A binder for this site on Hcp, the tube protein of the bacterial type VI secretion system, faces a mixed surface. Aromatic and aliphatic side chains lie among charged groups and exposed backbone, so the nanobody must cover greasy patches without leaving polar atoms short of partners. Nothing here comes from a binding experiment: structures and outcomes alike are computed.

Target sequence: MAYQFYVSIKGTKQGMFRGESLREQYKDKIPGLRFAYEVKSPRDVASGLASGKHQHSFVAMTKQWGAATPQIFQACVTNELLPSVLFEFMHTSPEGVEEVYHTVKLTNASIAGIRQHIGDVDATAPAGQIDPNELETISFAFQTIEIENRTGKTAASDNWSAGRG

Starting nanobody: QVQLVESGGGLVQAGGSLRLSCAASGSIFKILAMGWYRQAPGKERELVAAIIGDAYIKYADSVKGRFTISRDNAKNTVYLQMNSLKPEDTAVYYCNFRVALEVGDGFEPAEYWGKGTPVTVSS

This is the structural model for those sequences.
Amino acid sequence: MAYQFYVSIKGTKQGMFRGESLREQYKDKIPGLRFAYEVKSPRDVASGLASGKHQHSFVAMTKQWGAATPQIFQACVTNELLPSVLFEFMHTSPEGVEEVYHTVKLTNASIAGIRQHIGDVDATAPAGQIDPNELETISFAFQTIEIENRTGKTAASDNWSAGRG
Amino acid sequence: QVQLVESGGGLVQAGGSLRLSCAASGSIFKILAMGWYRQAPGKERELVAAIIGDAYIKYADSVKGRFTISRDNAKNTVYLQMNSLKPEDTAVYYCNFRVALEVGDGFEPAEYWGKGTPVTVSS
């Protein structure tokens, strides 16, 4: 079963970014193909023990080009504040209903960078066999990240301004 | 390498003003946040003020109304105007930049700190 996720982006200048889904129940949302995020607990070189300061990567997603693409470009080049970026991860319930089981919410985010491309990035692929998908990878910086698992009824958050050094 | 150069600290009498500046040099793809922290002797480093993105500004409660953070993006510089200074503002002030760096075909966060500039407010 391939899981899907959808993104809702709110900007201070552009409001809610346009939806890109052809699916009626998600028509106002942006489908995502890949999601990447990590946090590391750095270690003291001398002791090997946790140093107490966490290091967050950007949250990155990959999507096909669509109605939100020019809005994402505008937000990147103007450094537009994004009060909310919501990632909703779907699974199919035992009853066969598609539902959100997990969320990642970024608060006071911005677009750190965008990479766009057409074609196969695998250098071993023969010429003329590239399947051109118009793709973009969007990296989000954030002040606050909140993670919720609805199936497990658990949630956590971390805040840039919480006094972590 | 990115380096931060702070200036504007020193000794000032209570009620006085100082303006700190911090300029970033080196190769940066994008500045995501700029800020000022301070550390008094025997205390932990605390946030004073930060600018995140293009519009979000946060101040510590203890400095609201007295301190103003601003920036000059053309110079990769952040400023802290400190008015109505009090002896309890005495600390070493550090600037902090969060940036995006190009690494391979992607982007990675990096964080840089200045060496600190001492501020002493005499009664």

Numbering runs sequentially along each chain, with no antibody scheme. Each variant is built on the running best, initially the starting nanobody.

I52V/R98W/F107W: keep or toss, going by predicted binding?

Result: Toss; predicted binding worsens greatly. In the starting binder, Ile52 of CDR2 rests against target Gln143. In CDR3, Arg98 lies on target Trp160 and hydrogen-bonds to the Phe142 backbone, while binder Phe107 covers target Phe58 and the strand from Gly113 to Arg115. The variant cannot be placed reliably. The bulky tryptophans may not fit, but no single replacement can be blamed.

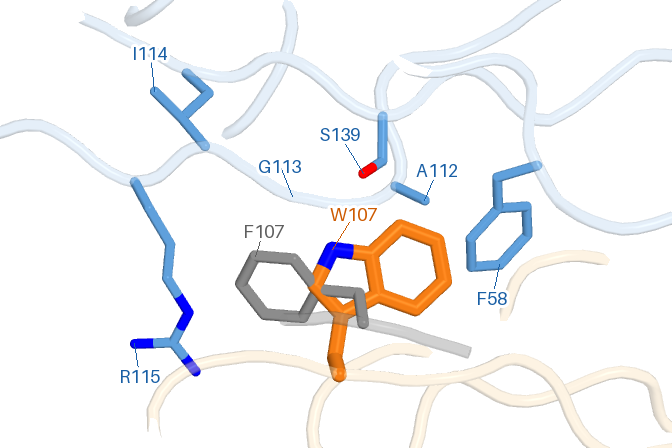
F107W laid onto the earlier pose near target Phe58 and Arg115, with the old side chain gray, the new one orange and target residues blue. Dashes in these pictures mark polar contacts in a single prediction; the discussion ignores those that don't recur across predictions.

Is D54L/G106W expected to hurt or help binding?

Result: It hurts predicted binding badly. Asp54 in CDR2 forms a salt bridge with target Lys13 and a backbone hydrogen bond with Asn79, whereas Gly106 in CDR3 only grazes target Arg115. No dependable pose emerges afterward. Leucine cannot pair with a charge, and tryptophan may restrict a loop that glycine leaves flexible.

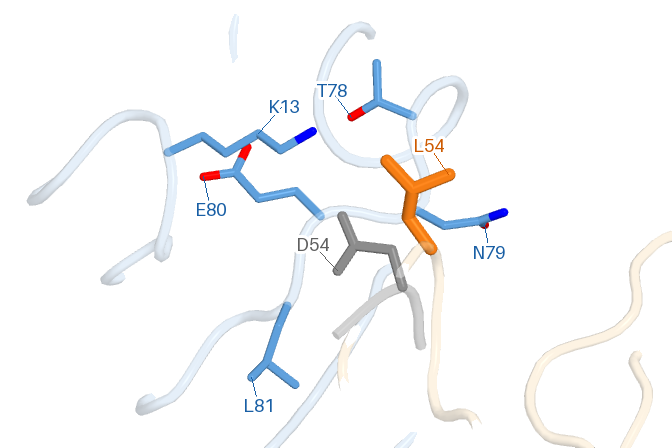
D54L beside target Lys13, Asn79 and Leu81.

Does I52T/F107R retain less predicted affinity than the running best?

Result: Yes, far less, and its position on Hcp is uncertain. Both replacements put polar groups where the binder had hydrocarbon, against target Gln143 and Phe58 respectively. The new arginine might also be repelled by target Arg115.

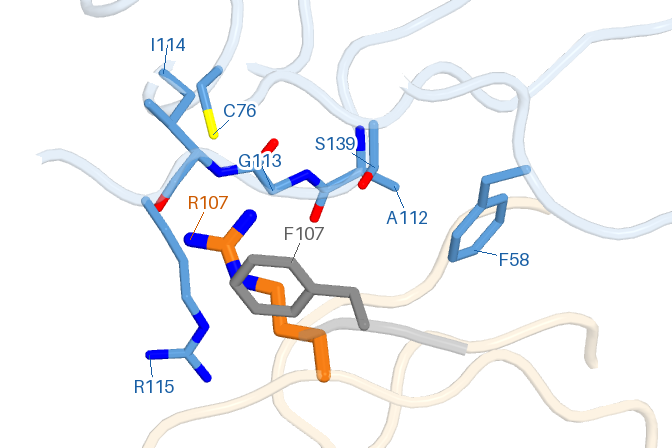
F107R laid onto the earlier pose, among target Phe58, Gly113 and Arg115.

If L32W/I52L is made, does modelled binding suffer?

Result: No, it improves, and this variant becomes the running best. In CDR1, Trp32 keeps leucine's contacts with target Phe58 and Ala141 and exchanges Ala112 for Trp160, plausibly bridging the aromatic side chains with its broad ring. Binder Leu52 still meets target Gln143, and binder Ala100 picks up target Ala112. The pair succeeds although binder Lys30 loses its hydrogen bond to target Ile111 and binder Glu102 its salt bridge to target Arg115.

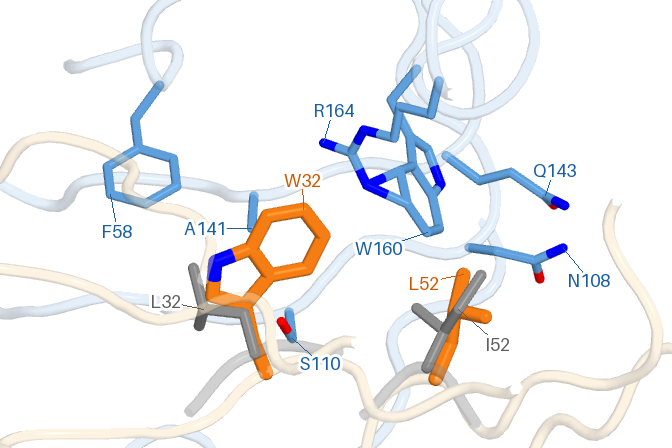
L32W/I52L with target Phe58, Ala141, Gln143 and Trp160.

L52K/Y56S/R98Q: keep or toss, on computed binding?

Result: Toss; computed binding falls steeply, with no trustworthy placement. In the running best, Leu52 touches target Gln143, Tyr56 of CDR2 touches target Leu81 and Asn108, and Arg98 lies on target Trp160. Adding a charge, removing a ring and taking a cation off an aromatic partner could each contribute.

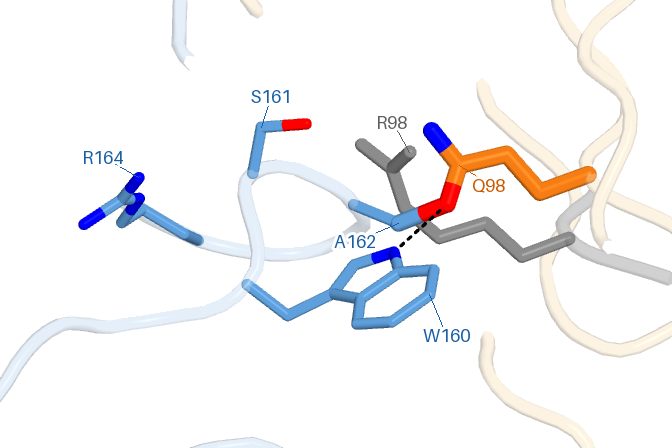
R98Q near target Trp160, Ser161 and Arg164.

Does D54E/F107W hurt or help predicted binding?

Result: It hurts severely, and the pose is unresolved. Binder Asp54 fits against the target's Asn79 to Leu81 loop while pairing with Lys13; glutamate keeps the charge but may overreach. Binder Phe107, here against target Phe58, Gly113, Ile114 and Ser139, again becomes tryptophan in a failing variant, which suggests limited room without proving it.

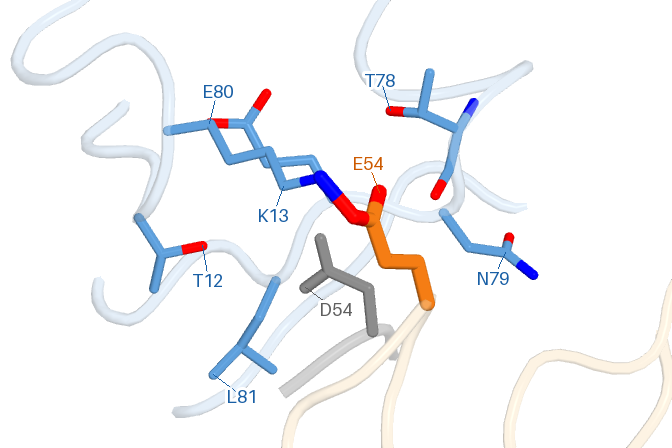
D54E beside target Lys13, Asn79 and Glu80.

Is G53Q/P109Y predicted to retain less affinity than the running best?

Result: Yes, much less. Gly53 in CDR2 just brushes target Asn79, and Pro109 in CDR3 sits on target Ser57 and Phe58. Glycine permits unusual backbone angles and proline restricts them, so the loops may change shape, though there is no reliable structure to confirm this.

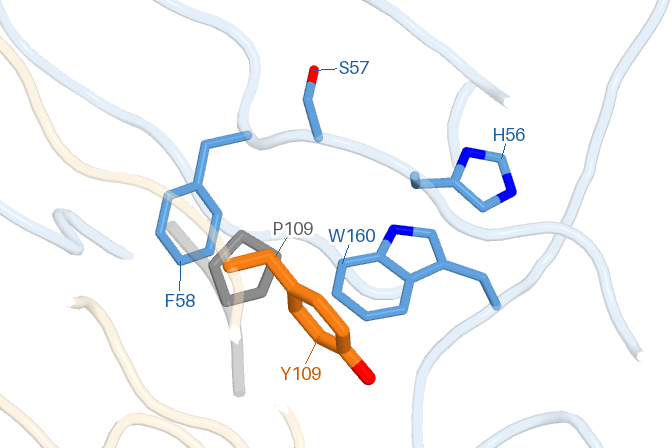
P109Y near target Ser57, Phe58 and Trp160.

With K30R/D105S, is binding expected to suffer?

Result: Yes, predicted binding suffers. Lys30 in CDR1 hydrogen-bonds to target Asn79 and the Cys76 backbone; arginine bonds to the backbone of target Cys76, Ile111 and Ala112. In CDR3, Ser105 makes a backbone hydrogen bond to target Arg115, which Asp105 only skims, and Glu102 regains its salt bridge. Binder Ala100 loses target Ala112, but the contacts do not clearly explain the decline.

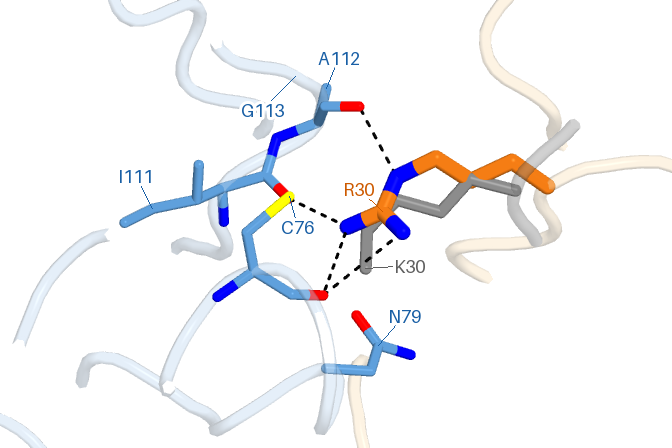
K30R with target Cys76, Asn79, Ile111 and Ala112.

A33G/A100V: keep or toss, as far as modelled binding goes?

Result: Keep; modelled binding improves, making this the running best. Position 33 in CDR1 has no lasting target contact before or after. Val100 in CDR3 meets target Phe58 and Ala112, as alanine does, and its extra methyl groups may fill that nonpolar space better. Binder Lys30 also recovers its bond to the target Ile111 backbone. An indirect contribution from Gly33 remains possible.

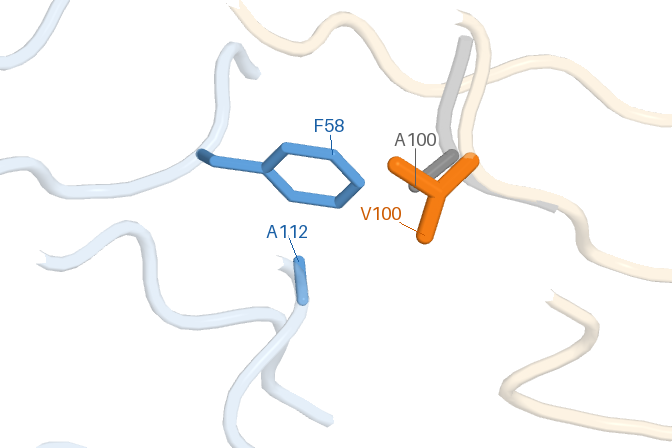
A100V beside target Phe58 and Ala112.

Should Y56F/F107T be expected to hurt or help binding?

Result: It hurts predicted binding greatly, leaving no credible pose. Binder Tyr56, against target Leu81 and Asn108, gives up only a hydroxyl. Binder Phe107 gives up the entire ring that covers target Phe58 and Gly113, which seems the likelier cause, though the replacements are not tested apart.

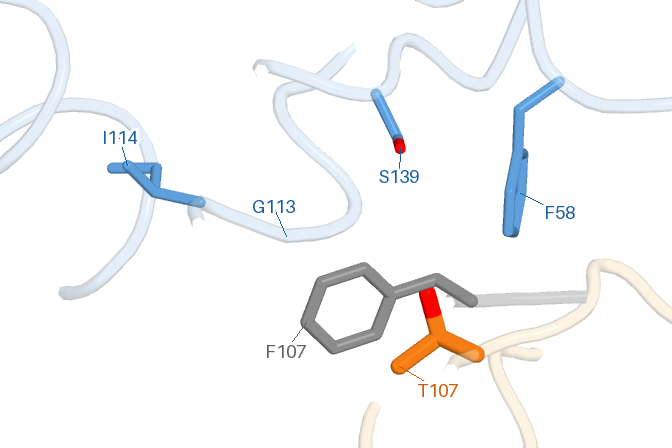
F107T among target Phe58, Gly113, Ile114 and Ser139.

Does L52I/E108W hold less computed affinity than the running best?

Result: Yes, it holds less. Binder position 52 touches target Gln143 either way. In CDR3, Glu108 hardly reaches target Phe58, and tryptophan makes only glancing contact there and with target Glu38 and Ser57, so its ring probably stays largely exposed. Binder Ile31 also loses its backbone hydrogen bond to target Asn79, although binder Lys30 now leans on that residue.

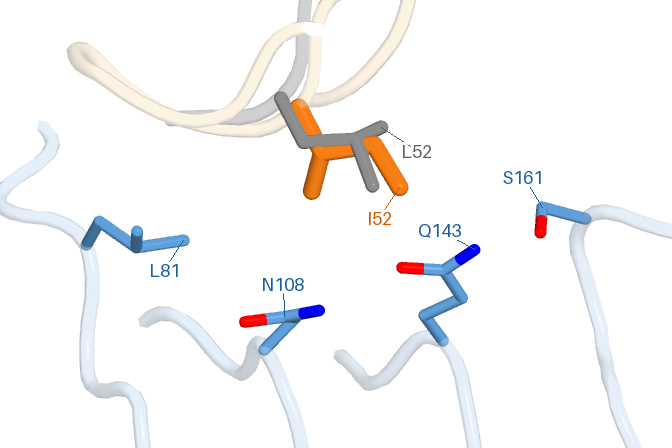
L52I near target Leu81, Asn108 and Gln143.

If L52I/D54N/Y56V is made, does predicted binding suffer?

Result: No, it improves, and all three replacements enter the running best. Binder position 52 shifts from target Gln143 to Leu81. Asn54 gives up the salt bridge to target Lys13, keeps the backbone bond with Asn79 and bonds to the backbone of Thr78 instead of Leu81. Val56 has no steady contact, but binder Ile57 reaches target Leu81, and binder Trp32 adds target Phe142. CDR2 appears to resettle as a unit, which may be why L52I can belong to both a loss and a gain.

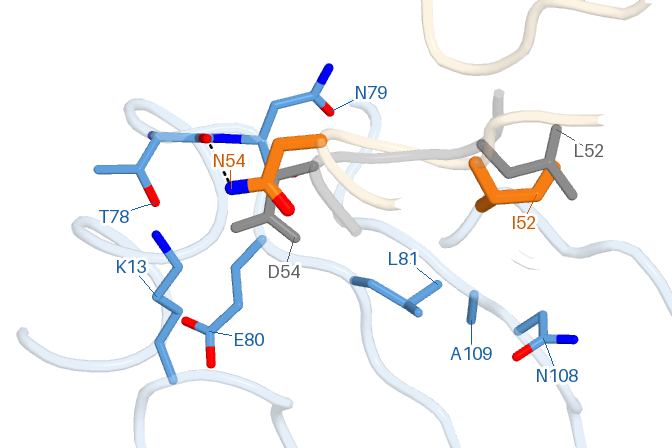
L52I/D54N with target Lys13, Thr78, Asn79 and Leu81.

R98K/G106L: keep or toss, judging by predicted binding?

Result: Toss; predicted binding drops sharply. Binder Lys98 stays on target Trp160 and adds Ser161. Leu106, where glycine scarcely touches, presses on target Gly113 and Arg115 and bonds through its backbone to Ser139. However, binder Trp32, Val100 and Asp105 lose their links to target Phe142, Ala112 and Arg115 respectively, suggesting that the new contacts displace more useful ones.

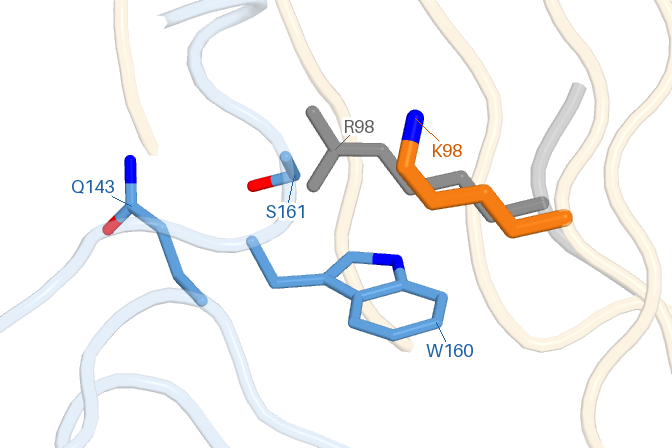
R98K beside target Gln143, Trp160 and Ser161.

Does K30M/V100W hurt or help modelled binding?

Result: It hurts a great deal, and no convincing complex forms. Methionine cannot donate the hydrogen bonds that binder Lys30 gives to the backbone of target Cys76 and Ile111. Tryptophan may also be too large for valine's place against target Phe58 and Ala112.

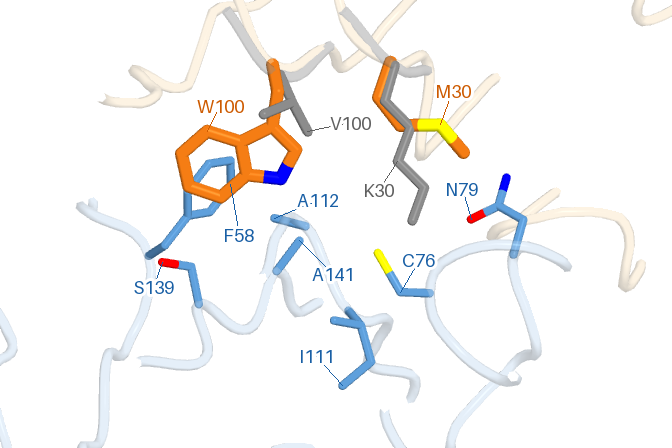
K30M/V100W laid onto the earlier pose, near target Phe58, Cys76, Ile111 and Ala112.

Does F29Y/G104R/F107Y retain less predicted affinity than the running best?

Result: No, about the same, so the running best stands. Position 29 in CDR1 remains marginal near target Ala112, while position 104 in CDR3 goes from brushing target Arg115 to a backbone hydrogen bond with it. Binder Tyr107 preserves phenylalanine's packing, adds target Ile114 and Ser139, and bonds to the Ile114 backbone. Further contacts with target Ala162 and Gly163 appear, yet the additions bring no clear benefit.

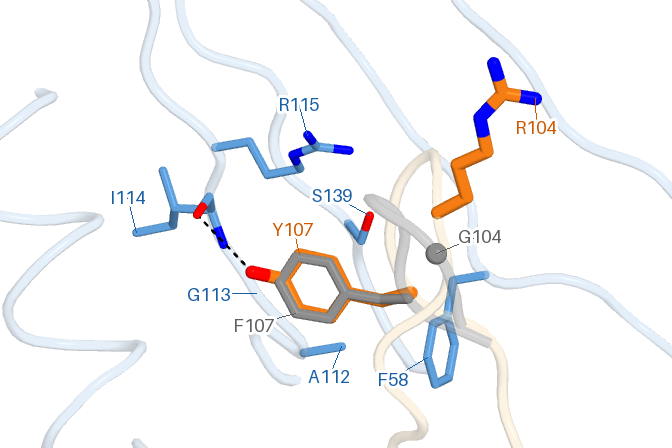
G104R/F107Y with target Phe58, Ile114, Arg115 and Ser139.

The best design overall carries L32W/A33G/D54N/Y56V/A100V, with position 52 back at isoleucine. It is predicted to bind far better than the start, and its interface is modelled with confidence.

Final nanobody: QVQLVESGGGLVQAGGSLRLSCAASGSIFKIWGMGWYRQAPGKERELVAAIIGNAVIKYADSVKGRFTISRDNAKNTVYLQMNSLKPEDTAVYYCNFRVVLEVGDGFEPAEYWGKGTPVTVSS

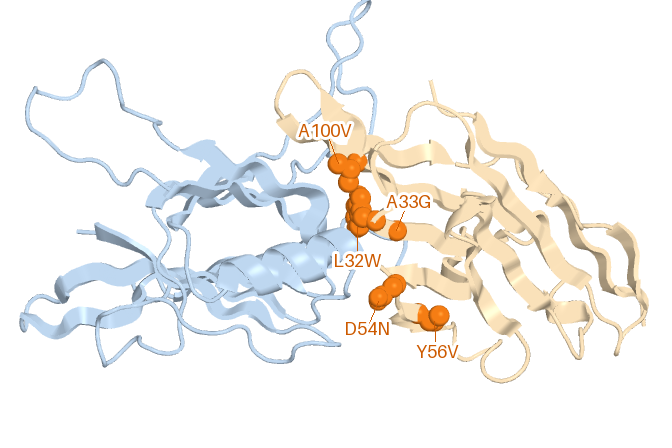
The final complex, with the target pale blue, the binder pale orange and side chains that differ from the start as orange spheres.

The predictions favor a binder that covers target Phe58 and Trp160 with well-sized side chains: tryptophan at 32, a compact valine at 100, proline at 109 and arginine at 98. Binder position 107 suits phenylalanine and appears to accept tyrosine. Around this core, they favor Lys30 donating hydrogen bonds to target backbone, a short polar residue at 54 against target Asn79, and aliphatic CDR2 residues on target Leu81. The salt bridge to target Lys13 appears dispensable.

They disfavor variants with tryptophan, arginine or threonine at binder position 107, leucine or glutamate at 54, polar residues at 52, great bulk at 100, or replacements of Lys30, Gly53, Arg98, Gly106 or Pro109. Each of these comes with other replacements, so the cautions are provisional. Extra contacts alone do not ensure better predicted binding, especially when they disturb existing packing.